The binder, a nanobody, covers a patch of a DUF1828 domain-containing protein from Clostridium. On one side of the patch is a loop bearing tyrosine, lysine, methionine and asparagine. On the other is an exposed strand that mixes hydrophobic and polar side chains and runs into a second loop. All structures and binding outcomes here are a model's in silico predictions, not measurements.

The target: MEIKFNGQNCNIIFSKYENGNTEFKIYDENGKAILSPTVDIGYKMNKEYVTLKNRDMTDSLGKELQEAGVLLKKMDSVTLEHSGALSIYILTDKARENL

The starting nanobody: QVQLQESGGGLVQAGGSLRLSCAASGRIDSSYIMAWFRQTPGKEREFVAAIFLPNGRTLYADSVKGRLTISRGNAKNTVSLQMNVLKPDDTAVYYCAADEEFDLEFFRYWGQGTQVTVSS

Backbone model:
């Protein structure tokens, strides 16, 4: 899935964690990995959900991925034991085509 | 088939504490997630806390972190919600839910709910 991320042309590649939860990674136009924004909370989840680490407590990554057409909306802010604050998002219909 | 029964609701003054329990009966195995949700009249039901029964790992809505604690209960297939420093805004019907999959809008099994009322 091609996106604009931080003003750059990037590709998102979707995969699965061992428990079947949705994972994705962001690559630059040369195929080099830039960011692995998803985390696995260790609970089997709806495959349309992704969980992001809250890098700066403002959900700036989630907002940028919403603008890029990857994330539809934030569903909740949650705290996972030992992992800190996280944000749960639901994927857009376009992003779900890559699942 | 799983049946869930909440208990421990009631009236409490602001700043007080209350302990809710949920007992699961029927065919619940160790792979289930048990969760608490709450709902006030005229509002959508909101997630409170969850526990993954196999390893006891907990998940909290940020709005309740530090005040509400989910744990396994003393009896088999029981979870509890310890509620401390209660505020009038915590007034709601509290529902127990269970599923093999975590979802913020859907769980397979639900209890009937228990009323918690926090007076000022």
């Amino acid at each position: 899935m091609e996106i604009k991320f931080n003003g750059q042309n990037c590709n998102i590649i979707f995969s699965k964690y061992e428990n079947g939860n949705t994972e994705f990674k962001i690559y630059d136009e040369n195929g080099k990995a830039i960011l692995s924004p998803t985390v696995d909370i260790g609970y089997k989840m709806n495959k349309e959900y992704v969980t992001l680490k809250n890098r700066d407590m403002t959900d700036s990554l989630g907002k940028e991925l919403q603008e890029a057409g990857v994330l539809l909306k934030k569903m909740d802010s949650v705290t996972l034991e030992h992992s800190g604050a996280l944000s749960i998002y639901i994927l857009t219909d376009k992003a779900r085509e890559n699942l | 088939q799983v049946q869930l029964q909440e208990s421990g609701g009631g009236l409490v003054q602001a700043g007080g504490s209350l302990r809710l329990s949920c007992a699961a009966s029927g065919r619940i195995d160790s792979s289930y997630i048990m969760a608490w949700f709450r709902q006030t009249p005229g509002k959508e039901r909101e997630f409170v806390a969850a526990i993954f029964l196999p390893n006891g790992r907990t998940l909290y809505a940020d709005s309740v972190k530090g005040r509400l604690t989910i744990s396994r209960g003393n009896a088999k297939n029981t979870v509890s919600l310890q509620m401390n420093v209660l505020k009038p805004d915590d007034t709601a019907v509290y529902y127990c839910a269970a599923d093999e999959e975590f979802d913020l809008e859907f769980f397979r099994y639900w209890g009937q709910g228990t009323q918690v009322t926090v007076s000022s």

Numbering is sequential along each chain and follows no antibody scheme. At the outset, the binder's CDR2 and nearby framework lie along target residues S77 to E81. Its CDR3 reaches across the target's Y43 to N46 loop toward Y49, M75 and I88, while CDR1 and CDR2 also meet target Y43. Each variant is made from the working design, the best so far, and compared with it.

## Valine at 101

What happens when an acid in CDR3 becomes a small hydrophobic residue? The mutation is E101→V, where the glutamate packs against target M45 and hydrogen-bonds to the backbone of target N46.

The variant comes out far ahead in the prediction and becomes the working design. V101 rests against target K44 and M45, and binder D103 gains packing on target N46, although the backbones of binder A50 and F52 lose their hydrogen bonds to target Y43. Methionine and the hydrocarbon stem of lysine probably suit a nonpolar neighbor better than a carboxylate.

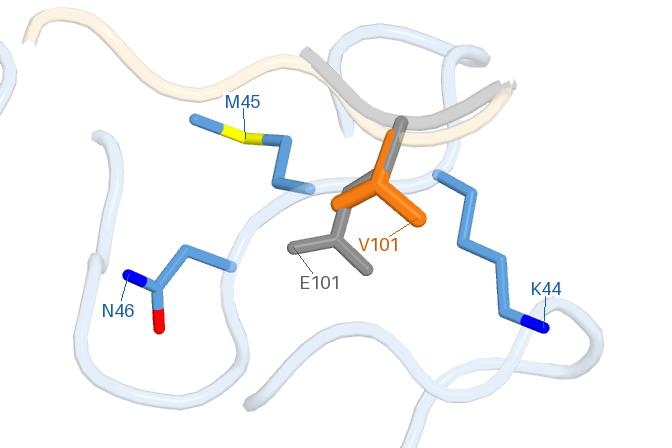
E101→V beside target K44, M45 and N46, with the old side chain in gray, the new one in orange and target residues in blue. These views use one predicted model apiece and draw its polar contacts as dashes; the discussion ignores those that don't recur across predictions.

## Positions 52 and 104

Can one hydrophobic side chain grow while another shrinks? In F52→W/L104→A, the CDR2 phenylalanine lies against target Y43. The CDR3 leucine sits among target Y49, M75, D76 and I88, with its backbone hydrogen-bonded to Y49.

The calculation strongly disfavors the pair, and the model cannot place the binder with confidence. Alanine may leave the leucine's niche empty, or tryptophan may crowd Y43, but the two effects cannot be separated.

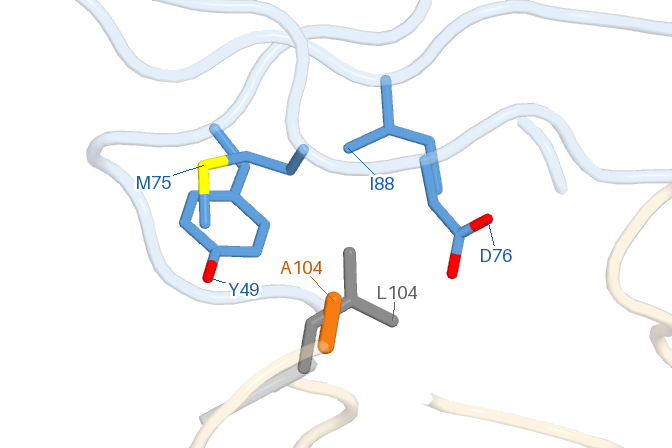
L104→A with target Y49, M75, D76 and I88.

## Valine at 103

How does valine fare at another CDR3 acid? D103→V replaces an aspartate that both hydrogen-bonds to and packs against target N46 and Y49.

The predicted loss is large, and no reliable binding geometry emerges. An asparagine amide and a tyrosine hydroxyl are natural partners for a carboxylate, and a valine side chain can bond to neither. Unlike position 101, this site seems to need polar chemistry.

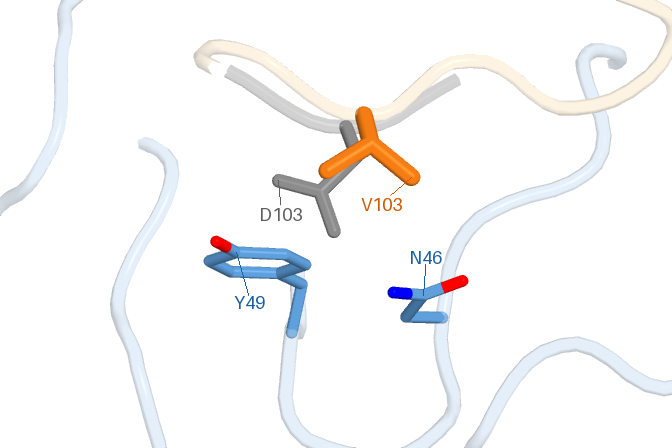
D103→V with target N46 and Y49.

## Positions 101 and 105

What if CDR3 becomes stiffer and more hydrophobic? V101→P/E105→L changes the valine lying against target K44 and M45, along with a glutamate that touches target M75.

This variant scores far below the working design, and its placement is uncertain. Proline could distort the backbone just before binder F102, which pairs with the target loop. Removing the charge at 105 could also matter, and neither mutation is tested alone.

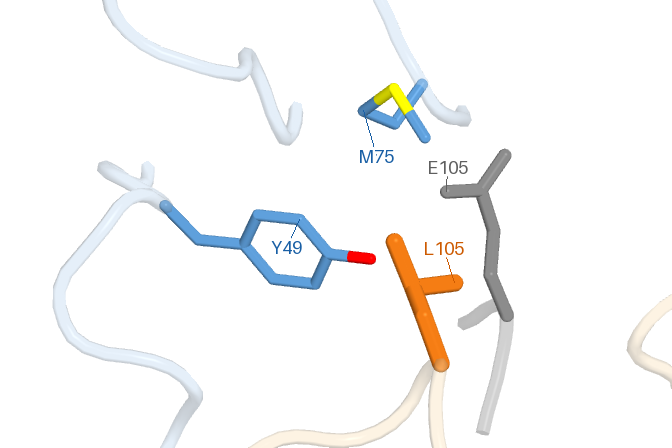
E105→L near target Y49 and M75, with the variant laid onto the earlier design's pose.

## Proline at 50

What does proline do at the start of CDR2? The mutation is A50→P, at an alanine that only grazes target Y43.

It falls well behind in the prediction. P50 and binder L59 now pack on target Y43, and binder F102 reaches target I41. However, binder F47 leaves target V78, binder D62 loses its hydrogen bond to the backbone of target T79, and binder D103 no longer packs on target N46. Proline may disturb the strand beneath CDR2, buying new contacts at the cost of the wider fit.

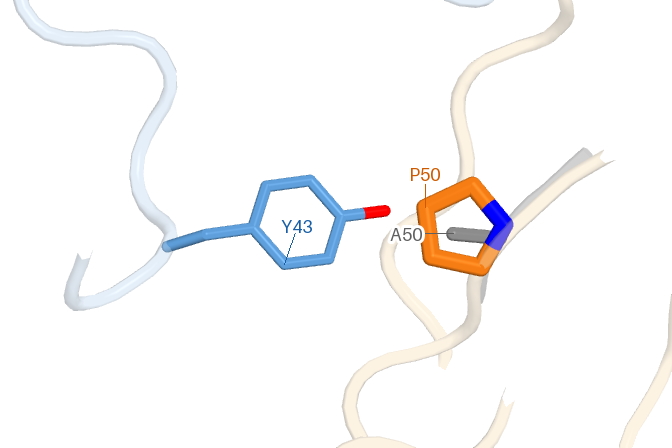
A50→P beside target Y43.

## Positions 50 and 52

Would a leucine and an acid suit the target's Y43? A50→L/F52→E replaces the alanine at the edge of that ring and the phenylalanine pressed against it.

The result is a large predicted loss, with no convincing arrangement of the complex. Glutamate gives up aromatic packing, and leucine may be too bulky for the alanine's place. Either could be responsible.

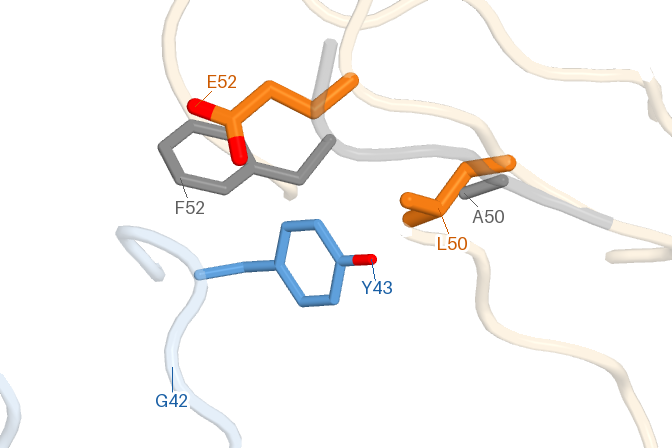
A50→L/F52→E near target G42 and Y43.

## Aspartate at 102

Does the side chain matter where the hydrogen bonds come from the backbone? F102→D tests a CDR3 residue whose main chain pairs with that of target K44 and N46, while its ring lies on target M45.

The variant is heavily disfavored by the calculation, which finds no dependable pose. Aspartate keeps the same backbone atoms, so the likely trouble is the loss of the large nonpolar ring, perhaps worsened by a charge beside methionine.

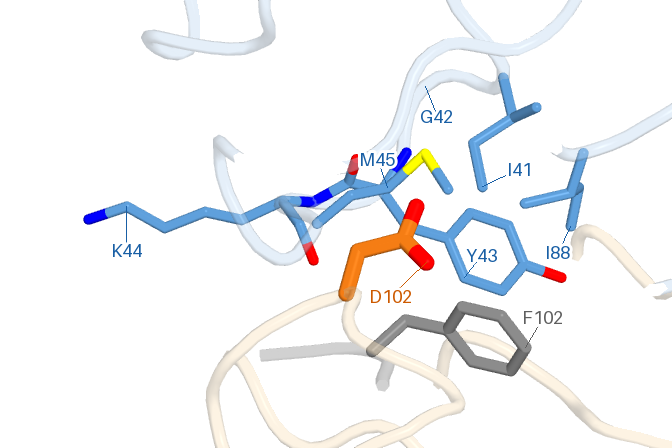
F102→D among target I41, G42, Y43, K44, M45 and I88, with the variant laid onto the earlier design's pose.

## Positions 33 and 100

What comes of trimming a CDR1 residue while reversing a charge in CDR3? In I33→V/E100→R, the isoleucine packs on target Y43 and the glutamate just brushes target K44.

The predicted gain is large, and this becomes the working design, carrying V33, R100 and V101. V33 still packs on target Y43, which now hydrogen-bonds to the backbones of binder S31, V33 and R100 and gains packing from binder P54. Binder R57 gives up its packing on the tyrosine and bonds to target S83. The smaller valine may let Y43 settle among the loops, or replacing the glutamate may help, so the credit belongs to the pair.

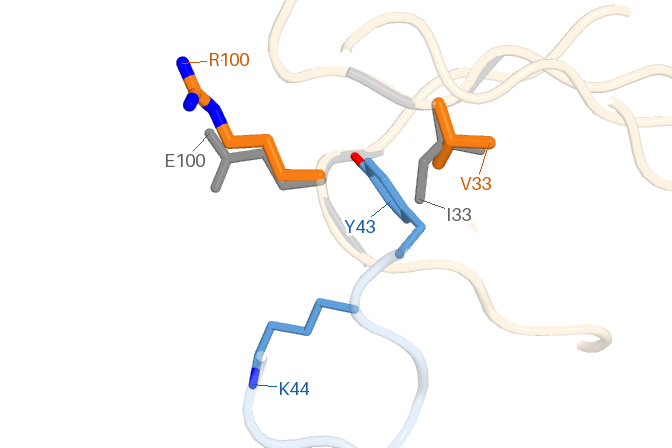
I33→V/E100→R with target Y43 and K44.

## Histidine at 59

Can a polar ring stand in for a leucine in CDR2? L59→H alters the side chain that lies across target V78 and L80.

It scores far below the working design and yields no trustworthy pose. V78 and L80 form a hydrophobic patch on one face of the target strand, and a flat, polar imidazole probably covers it less well than leucine.

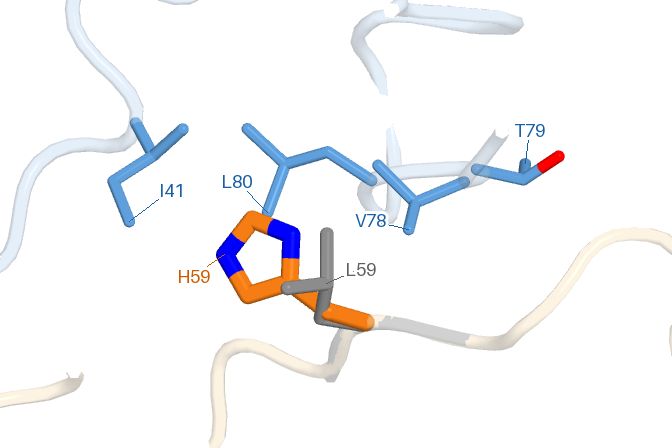
L59→H near target I41, V78, T79 and L80, with the variant laid onto the earlier design's pose.

## Positions 59 and 100

Does that histidine behave differently alongside a smaller residue in CDR3? L59→H/R100→A replaces the leucine on target V78 and L80 and the arginine whose backbone bonds to target Y43.

Again the variant trails far behind in the prediction, with its position on the target unresolved. The histidine alone is enough for such a loss, so this says little about alanine at 100 except that it provides no rescue.

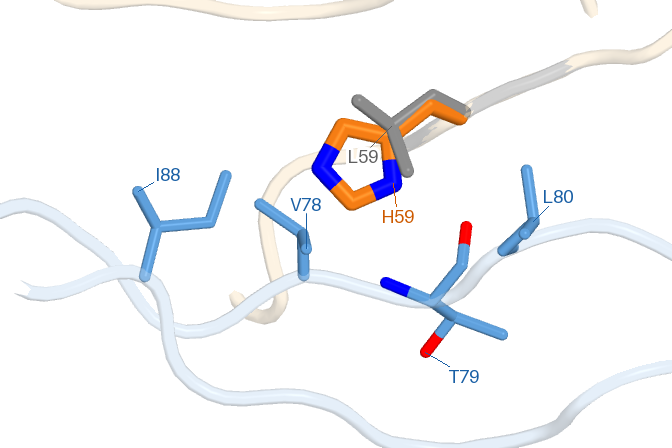
L59→H near target V78, T79, L80 and I88, with the variant laid onto the earlier design's pose.

## Leucine at 102

Is it enough for position 102 to stay hydrophobic? F102→L swaps the ring on target M45 for a branched chain, at the residue that pairs with the backbone of target K44 and N46.

The calculation disfavors it by a wide margin and settles on no confident complex. Since both leucine and aspartate lose here, phenylalanine's size and flat shape probably matter, perhaps by holding the backbone in position to pair.

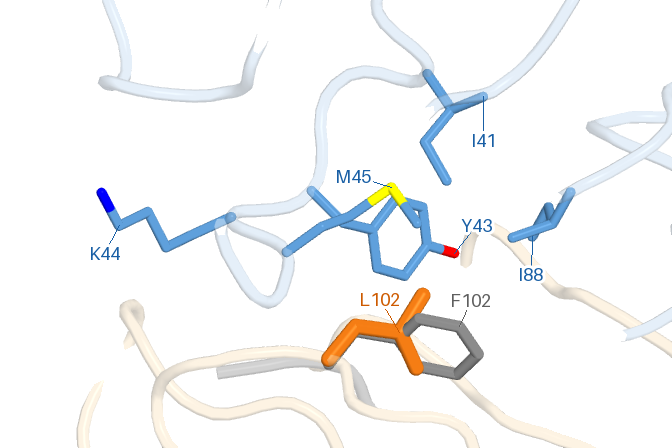
F102→L among target I41, Y43, K44, M45 and I88.

## Tyrosine at 58

Can one hydroxyl-bearing residue replace another? T58→Y changes a CDR2 threonine that hydrogen-bonds to target E81 through both its side chain and its backbone.

The change brings a large predicted loss. Y58 keeps the backbone-to-backbone pairing and packs against E81, but the other hydrogen bonds to that glutamate disappear, and binder L104 loses touch with target D76. Threonine holds its hydroxyl close to the main chain, whereas tyrosine probably carries it too far out.

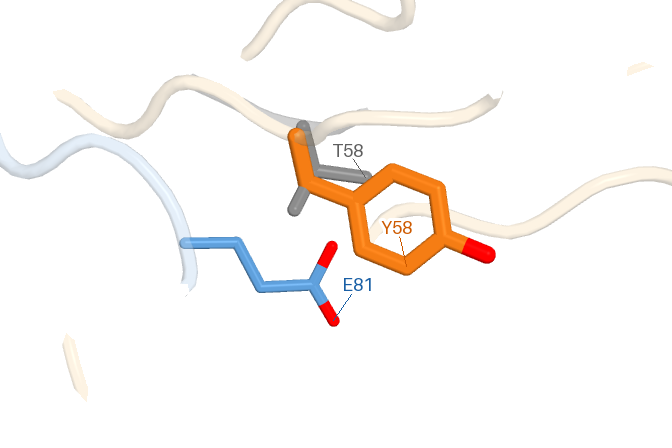
T58→Y beside target E81.

## Alanine at 99

How much depends on a residue that hardly meets the target? D99→A shortens a CDR3 aspartate that makes only glancing contact with target Y43.

The variant comes out far behind in the prediction, without a credible pose. Its contacts with the target do not explain this. The aspartate may help hold CDR3 in shape from within the nanobody.

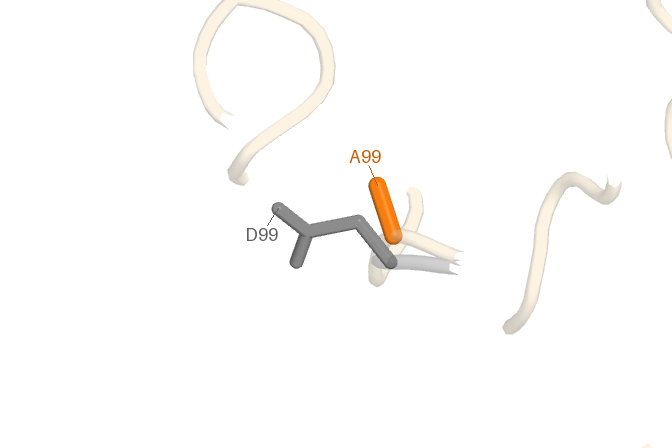
D99→A, with the variant laid onto the earlier design's pose and no target residue close enough to be drawn.

## Leucine at 99

What about a side chain nearer to aspartate in shape? D99→L puts a branched, nonpolar group at the same spot on the fringe of target Y43.

This too scores far below the working design, and the model cannot dock it confidently. Restoring bulk does not help, which suggests that the carboxylate itself matters, though its role remains a guess.

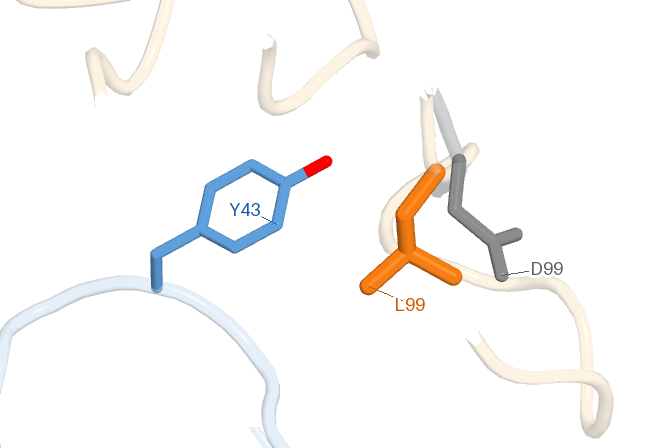
D99→L near target Y43, with the variant laid onto the earlier design's pose.

## Methionine at 100

Does position 100 need its positive charge? R100→M puts a long, neutral side chain on the residue whose backbone bonds to target Y43.

The two designs are about level in the prediction, so the working design keeps R100. M100 preserves the backbone hydrogen bond, and binder F102 picks up packing on target Y43. The charge appears dispensable, as one might expect for a contact made through the main chain.

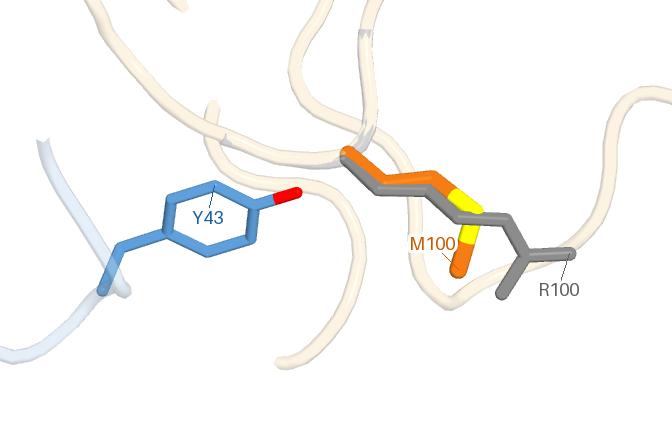
R100→M beside target Y43.

## Arginine at 54

How does a long, charged residue serve in the CDR2 loop? P54→R replaces a proline that rests against target Y43.

The calculation strongly disfavors the variant. R54 makes no lasting contact with the target. Proline probably supplies both a compact surface for the tyrosine and a rigid turn, and a flexible arginine offers neither.

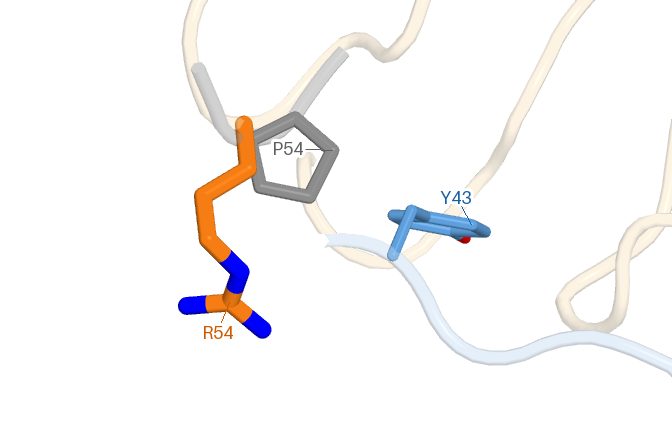
P54→R near target Y43.

## Positions 32 and 104

What if CDR1 loses a hydroxyl while CDR3 gains an amide? In Y32→F/L104→N, the binder's tyrosine scarcely reaches target Y43. The leucine nestles among target Y49, M75, D76 and I88 and bonds to Y49 through its backbone.

The pair suffers a large predicted loss and has no well-defined pose. A polar asparagine in a mostly hydrophobic niche is the likelier cause, in keeping with the earlier variant containing L104→A. Position 104 is never changed alone, however, so the blame remains tentative.

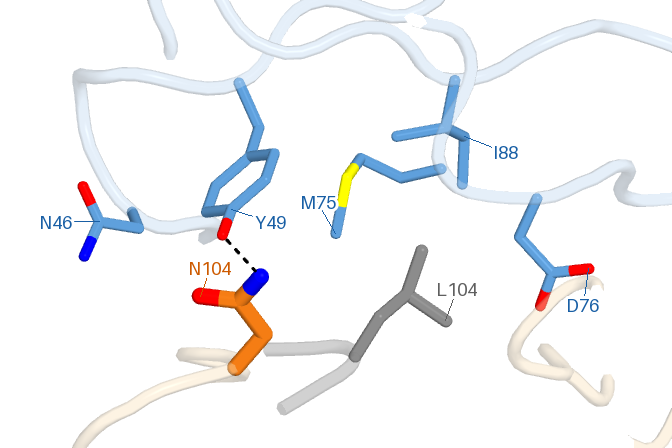
L104→N among target N46, Y49, M75, D76 and I88.

## What the target asks of a binder

The best design overall carries I33→V/E100→R/E101→V. It comes out far ahead of the start in the prediction, with a confidently modelled interface.

Its sequence: QVQLQESGGGLVQAGGSLRLSCAASGRIDSSYVMAWFRQTPGKEREFVAAIFLPNGRTLYADSVKGRLTISRGNAKNTVSLQMNVLKPDDTAVYYCAADRVFDLEFFRYWGQGTQVTVSS

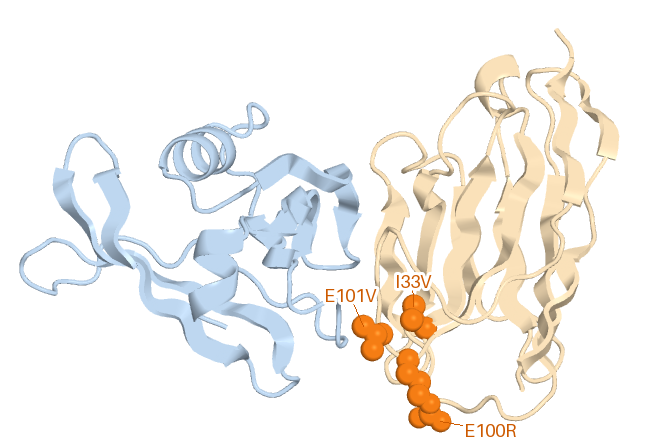
The whole final complex, with the target in pale blue, the binder in pale orange and the side chains that differ from the start as orange spheres.

Along the target's Y43 to N46 loop, the predictions favor a small hydrophobic valine at binder position 101, phenylalanine at 102, and aspartate at 103 to bond with target N46 and Y49. Leucine at 104 seems suited to the niche by target M75 and I88, though the evidence comes from paired mutations.

Around target Y43, they favor a close enclosure of binder V33, F52 and P54, with backbone hydrogen bonds from positions 31, 33 and 100. Arginine and methionine do about equally well at 100. Along the target strand, they favor leucine at binder position 59 over target V78 and L80, and threonine at 58 beside target E81. Binder F47, Y60, D62 and K65 extend that contact, but are untested.

The predictions argue against polar replacements on the hydrophobic patches, leucine at 102, tyrosine at 58, proline at 50 and arginine at 54. They also argue against removing the binder's carboxylates at 103 and 99, even though D99 hardly meets the target.